The target was an ACT domain-containing protein, or possibly a single domain of it. The site to which the nanobody was modelled consisted of a helical face running through a short loop into a strand.

Target sequence: MTPKIAGLLTATGHQITVRTSSGGMRVAAIWQVLMPVARDIECVRIVTNSERGFEDMTISFSETIPGSLNAVLRQFEKMTWVATAQLC

Starting nanobody: QVQLVESGGALVQPGGSLRLSCAASGFIDSILLTRWYRQAPGKEREWVAGMATVNGSTSYEDSVKGRFTISRDDARNTVYLQMNSLKPEDTAVYYCNVLRSRNYWGQGTQVTVSS

Predicted structure:
Amino acid sequence: MTPKIAGLLTATGHQITVRTSSGGMRVAAIWQVLMPVARDIECVRIVTNSERGFEDMTISFSETIPGSLNAVLRQFEKMTWVATAQLC
Amino acid sequence: QVQLVESGGALVQPGGSLRLSCAASGFIDSILLTRWYRQAPGKEREWVAGMATVNGSTSYEDSVKGRFTISRDDARNTVYLQMNSLKPEDTAVYYCNVLRSRNYWGQGTQVTVSS
């Protein structure tokens, strides 16, 4: 309940955010990475920031998917067109 | 809003085949992922198969690989689950699910595999 724990609440959300430059998001490649864990996907949000030239895809996973998210994160991190990938 | 209507559930003998349908209507643009789940009495719901809309990529739960096939008819906004070589263990209510930004679920269709 205190603001000090807000980061921990985000970390327990089991989310991966993939950021690319505008026009650089290769959606088919993202889904190729996601299909082995498709069972556990609960929400996807896509946010475009045209002014700053970024696109974000945030994938929220069920809390029943421990461990597998690090492998997914590392696959995104290997892609040269991905600017950042973060597990929250 | 997305509405999903499953059909095709039936009673069949072991070794038989069924084709389930999931017809989608409403705001169906931007569906990202279509999935089938099943729930047997007294058990937790389990994932069966999924298909990504962008390229048709599929994945399957291990116990159904080689027997079940998910497919799509874009003209009819319908996703299918072809189930071959059915076993008593496949008895369950089968649910269609789509992910747009969040999940939408159908009402389920009963599949019973019994001699």

Numbering is sequential along each chain and follows no antibody scheme. Every structure and binding outcome here was predicted, not measured.

In the starting model, the binder's CDR1 and CDR2 covered the target helix around Trp31 and Met35, two framework residues met the target's Arg39, and CDR3 lay along target residues Ile41 to Val44. Each candidate was built on the best design so far, and its mutations were carried forward only if it improved on that design.

Computationally, the binder carrying L99V/S101T in CDR3 bound far less well than the starting design. The shorter Val99 traded the target's Ile41 for Cys43, and Thr101 lost the backbone hydrogen bond that serine had made to the target's Val44. Either change could have loosened the loop's hold on the strand.

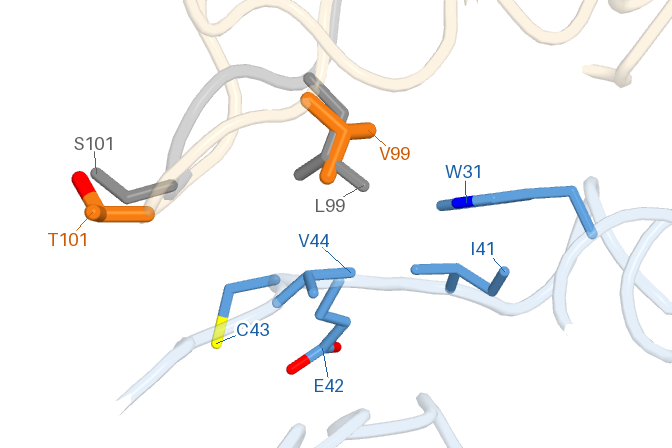
L99V/S101T beside target residues Ile41 to Val44, with old side chains in gray, new ones in orange and the target in blue. Dashes in these pictures mark polar contacts in a single prediction; a bond that most other predictions lack is treated as absent in the text.

With L32H/S57A, predicted affinity improved, and both mutations were kept. In CDR1, His32 packed against the target's Trp31 and Val44 as leucine had, while in CDR2, Ala57 gave up serine's hydrogen bond to the target's Gln32. An imidazole may suit the neighbouring indole, but the contacts did not explain the gain.

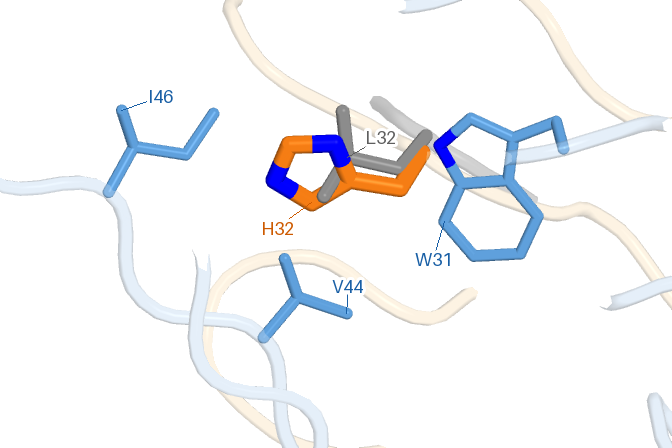
L32H with the target's Trp31, Val44 and Ile46.

Adding A57K/L99I gave a large loss of predicted binding. Lys57 lay against the target's Gln32 and Met35, and Ile99 extended its packing to the target's Val44. However, the binder's Ser101 lost its backbone bond to Val44 and its Asn55 stopped packing on the target's Ala28, so the new contacts may have come at the cost of overall fit.

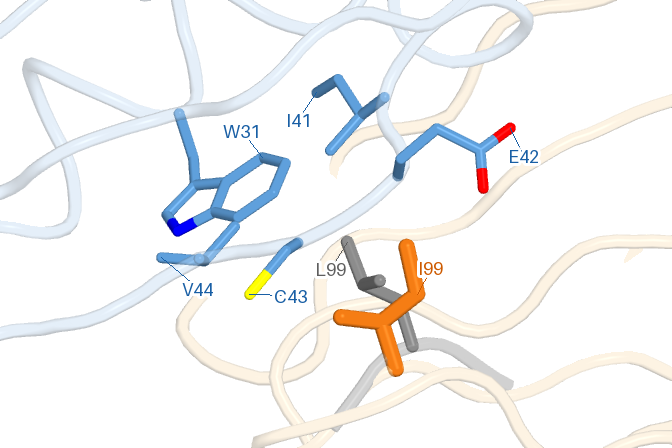
L99I with target residues Trp31 and Ile41 to Val44.

The candidate carrying L33M/N55T was computed to bind much less well than the best design so far. In CDR1, Met33 kept leucine's contacts with the target's Trp31, Met35 and Ala38. In CDR2, Thr55 lost asparagine's hydrogen bond to the target's Ala28 backbone, and neighbouring Val54 came off Trp31. A more flexible side chain at 33 and a shifted CDR2 were both plausible causes.

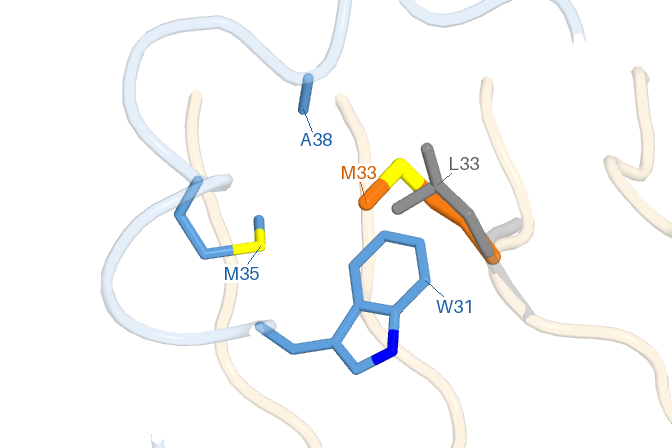
L33M with the target's Trp31, Met35 and Ala38.

For I28T/H32L, predicted affinity fell. Binder position 28 in CDR1 made no steady target contact with either side chain, and the restored Leu32 touched the target's Trp31 and Val44 just as histidine had. This hinted that histidine was the better fit, although an indirect effect of Thr28 could not be excluded.

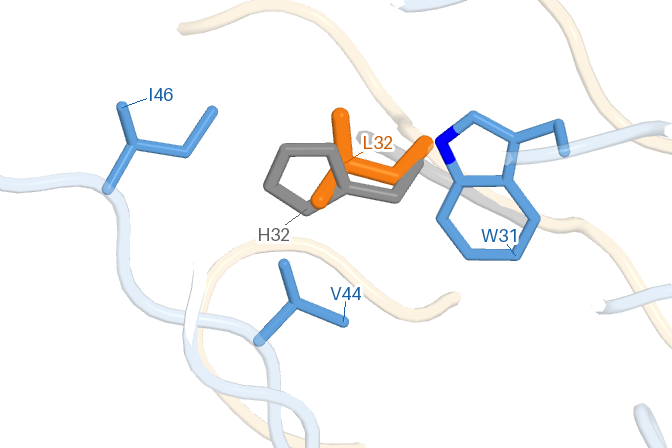
H32L with the target's Trp31, Val44 and Ile46.

Introducing N55R/S101D left predicted binding about the same, so neither was kept. Arg55 still packed on the target's Ala28, but without the hydrogen bond. Asp101 lost the backbone bond to the target's Val44, and the binder's Val54 left Trp31. Either these contacts were individually modest or something compensated for them.

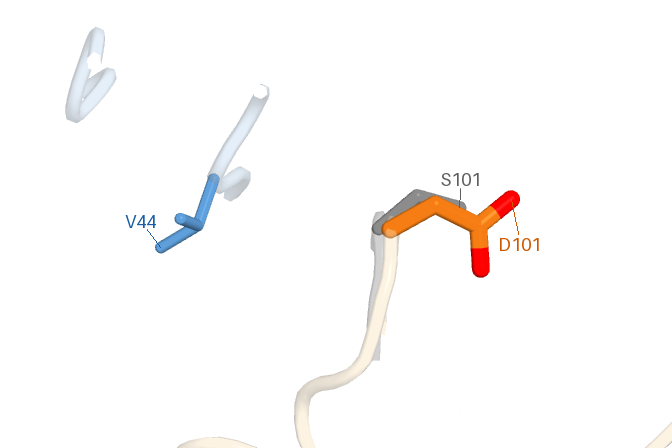
S101D beside the target's Val44.

The binder with M51L/A52Y in CDR2 fared far worse in the prediction, which could not place it reliably on the target. Met51 had only brushed the target's Met35, whereas Ala52 had packed directly on Trp31. A tyrosine ring probably had no room there, though the two mutations were not separated.

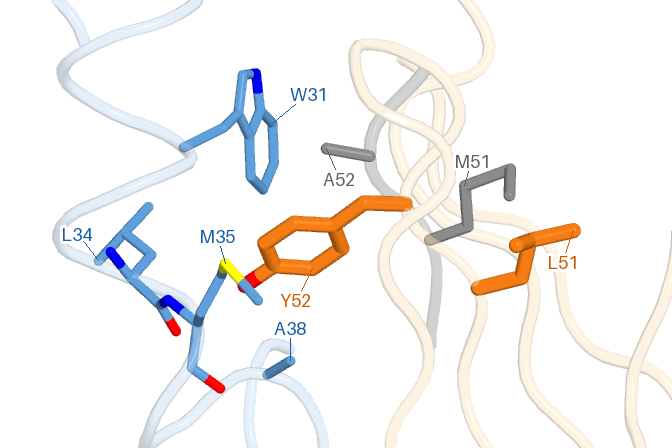
M51L/A52Y with the target's Trp31, Leu34, Met35 and Ala38.

With R100T/N103Q in CDR3, computed affinity rose, and this became the best design so far. Arg100 had only grazed the target's Val44, but Thr100 made a backbone-to-backbone hydrogen bond with it, taking over the role of the binder's Ser101. Threonine favors extended backbones and may have helped the loop pair with the strand. Gln103, like asparagine, touched the target's Ile41 and Glu42 only lightly.

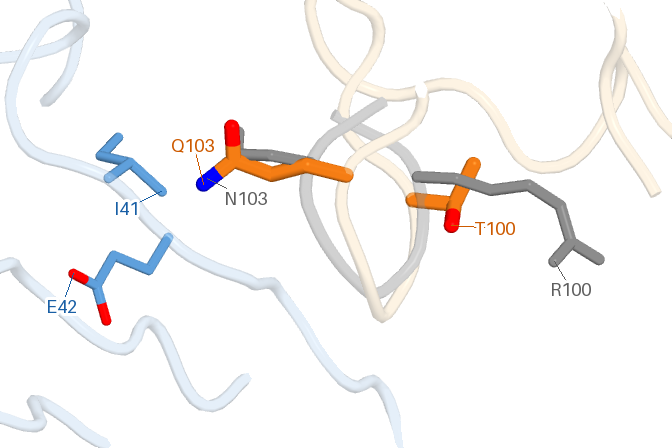
R100T/N103Q near the target's Ile41 and Glu42.

Taking on L33R/L99I caused a large predicted loss and left the binding mode uncertain. The binder's Leu33 had sat among the target's Trp31, Met35 and Ala38, where burying a charge should be costly. Arginine was the likelier culprit, since Ile99 had already appeared in a well-defined complex.

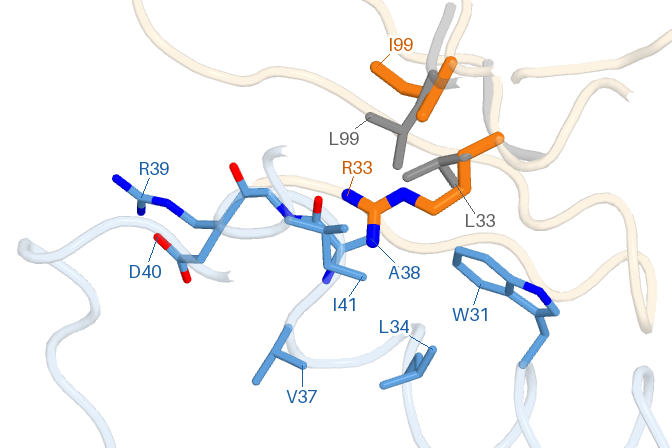
L33R/L99I laid onto the earlier design's pose, near the target's Trp31, Ala38 and Ile41.

Computationally, D29E/A57L bound comparably to the best design so far and was not retained. Binder position 29 in CDR1 still had no steady target contact. Leu57 packed on the target's Gln32 and Met35, which alanine had hardly reached, yet the added contact brought no evident benefit.

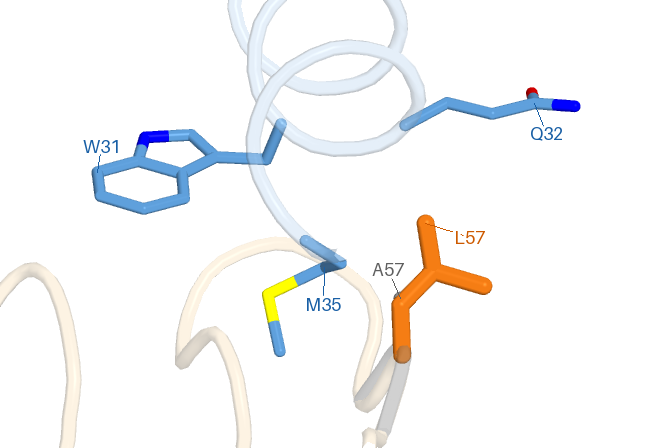
A57L with the target's Trp31, Gln32 and Met35.

Predicted affinity diminished with G50N/S101V. In CDR2, Asn50 reached the target's Ala38, but the binder's Leu33 and Ser59 both lost their hold on the target's Met35. Val101 merely skimmed the strand. Adding a side chain in place of glycine may have wedged the binder away from the helix.

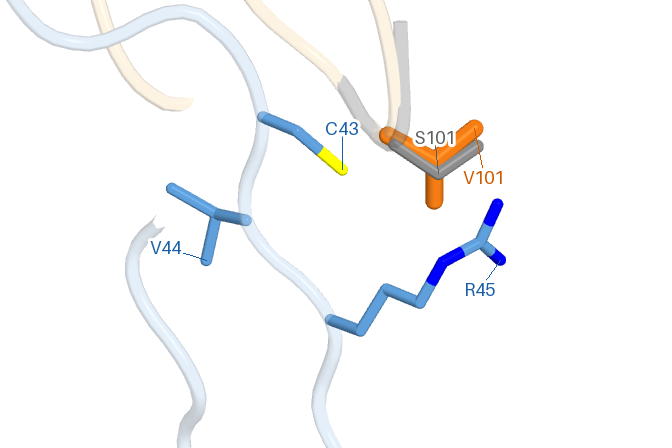
S101V with the target's Cys43, Val44 and Arg45.

The mutations L33R/V54T brought a large loss of modelled binding, with no dependable pose. Arginine again replaced the binder's Leu33, while threonine put a hydroxyl where Val54 had packed on the target's Val27, Ala28 and Trp31. Both added polarity against a hydrophobic surface, which probably explained the result.

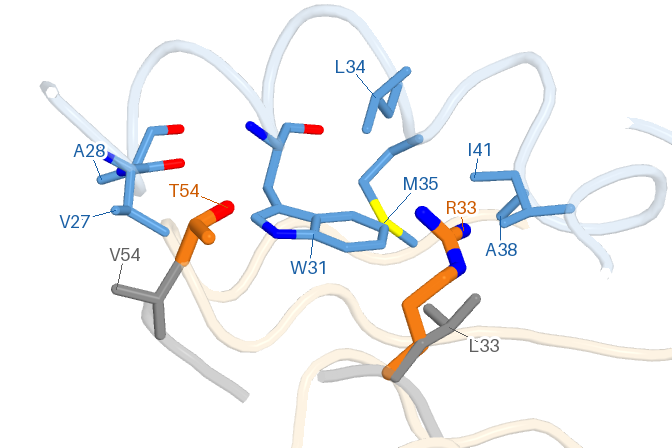
L33R/V54T laid onto the earlier design's pose, near the target's Val27, Ala28, Trp31, Met35 and Ala38.

The binder carrying L33I/T58S was predicted to bind less well. Ile33 kept the target's Trp31 and Met35 but no longer reached Ala38, while position 58 in CDR2 still just brushed Met35. This suggested that leucine's shape mattered as well as its hydrophobicity.

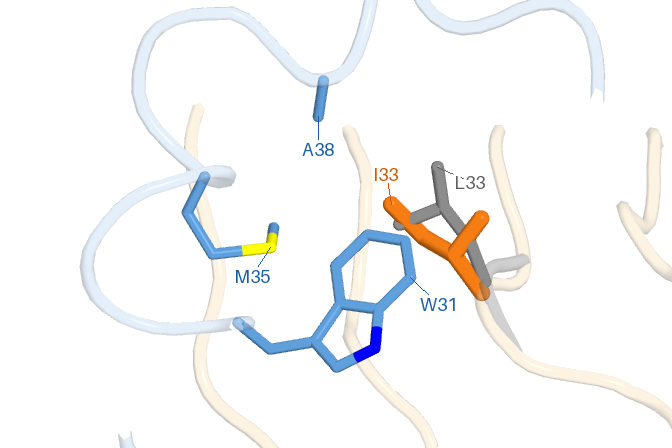
L33I with the target's Trp31, Met35 and Ala38.

For V54F/S101W, computed affinity dropped sharply. Phe54 retained only the target's Val27, losing Ala28 and Trp31, and Trp101 gained nothing over serine's slight contact with the target's Cys43 and Val44. The phenyl ring seemed too large to settle where valine had.

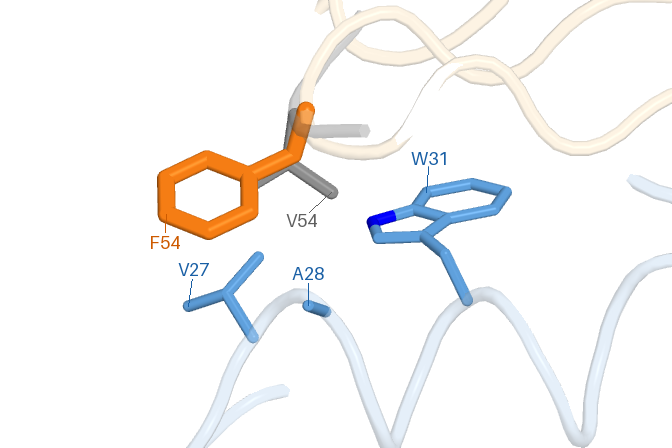
V54F with the target's Val27, Ala28 and Trp31.

Adding L99I/S101T improved predicted binding, and both were carried forward. Ile99 packed along the target from Ile41 through Val44, one residue further than leucine, and the binder's Leu33 picked up Ile41. Thr101 remained at the margin. Both mutations had appeared in poorer candidates, so context evidently mattered. Perhaps, with Thr100 now holding the strand, these β-branched residues could reinforce an extended loop.

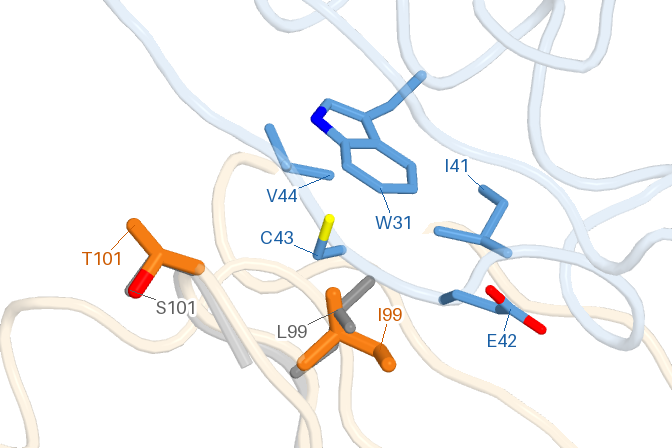
L99I/S101T with target residues Trp31 and Ile41 to Val44.

In the prediction, R35W/S59T bound far less well and could not be placed with confidence. The binder's Arg35 in CDR1 had hydrogen-bonded to the backbone of the target's Ala38, Arg39 and Ile41, and its Ser59 in CDR2 to that of Met35. Arginine is well suited to the exposed carbonyls at the end of a helix, and tryptophan was unlikely to reproduce that network.

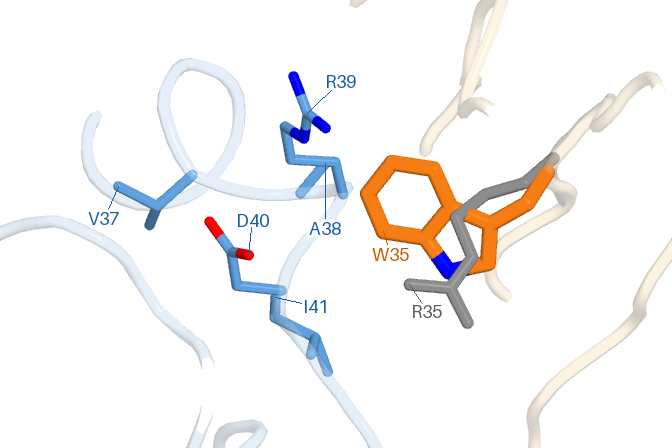
R35W laid onto the earlier design's pose, beside target residues Val37 to Ile41.

With L33Y/S59D, predicted affinity fell steeply. Tyr33 stayed on the helix but lost the target's Ile41, Asp59 lost the bond to the target's Met35 backbone, and the binder's Arg35 let go of Ala38. A carboxylate cannot donate a hydrogen bond as serine does, and the bulky tyrosine may have added to the disruption.

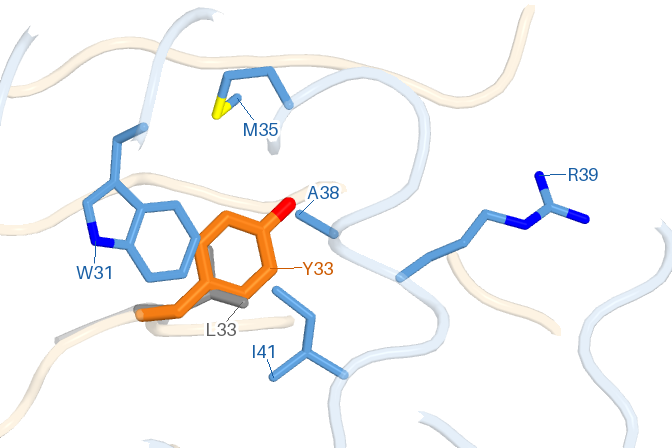
L33Y with the target's Trp31, Met35, Ala38, Arg39 and Ile41.

Introducing A57V/T100I produced a large loss of computed binding. Val57 packed on the target's Gln32 and Met35, and the binder's Asn55 regained its bond to the target's Ala28, but Ile100 lost the backbone pairing with the target's Val44. Since leucine had been tolerated at 57, position 100 was the stronger suspect. Isoleucine is also β-branched, so branching alone seemed insufficient there.

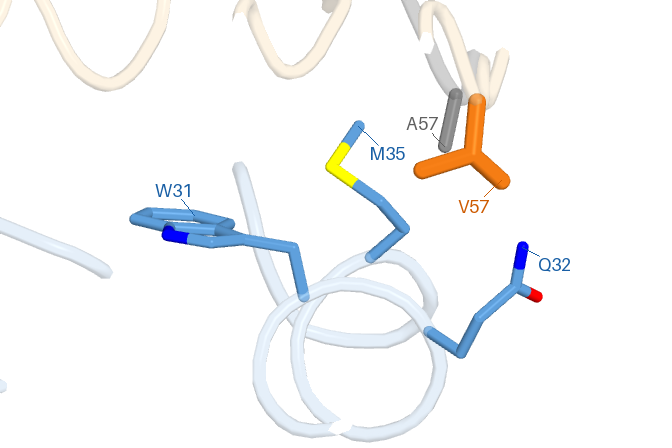
A57V with the target's Trp31, Gln32 and Met35.

The best design overall carried L32H/S57A/L99I/T100-containing CDR3 changes, in full L32H/S57A/L99I/R100T/S101T/N103Q. It was predicted to bind far better than the starting nanobody, with a confidently modelled interface.

Final sequence: QVQLVESGGALVQPGGSLRLSCAASGFIDSIHLTRWYRQAPGKEREWVAGMATVNGATSYEDSVKGRFTISRDDARNTVYLQMNSLKPEDTAVYYCNVITTRQYWGQGTQVTVSS

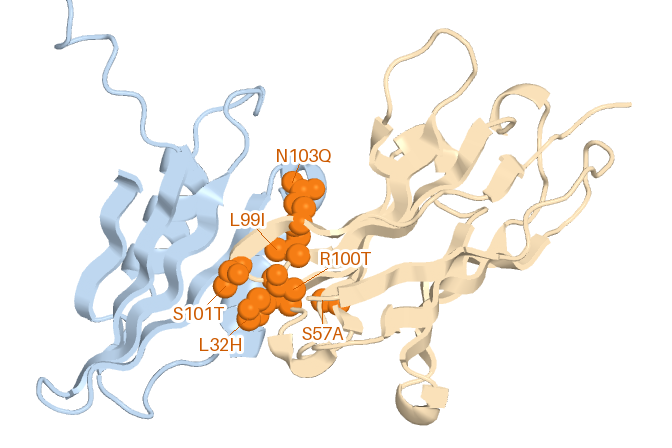
The final complex, with the target pale blue, the binder pale orange and the side chains that differ from the start as orange spheres.

The predictions favored a close, largely hydrophobic fit around the target's Trp31 and Met35, supplied by the binder's His32, Leu33, a small Ala52 and a compact Val54. At the end of the helix they favored hydrogen bonds to the target backbone from the binder's Arg35, Tyr37 and Ser59, with its Trp47 against the target's Arg39. Along the strand, they preferred Ile99 for packing and Thr100 for backbone pairing with the target's Val44.

The changes to avoid were charge or altered shape at binder position 33, large rings at 35, 52 or 54, a carboxylate at 59, and probably asparagine in place of Gly50. Extra packing at 57 brought no predicted gain. Because mutations always came in pairs, these preferences remained inferences, best supported at position 33, where every candidate that replaced leucine was predicted to bind less well.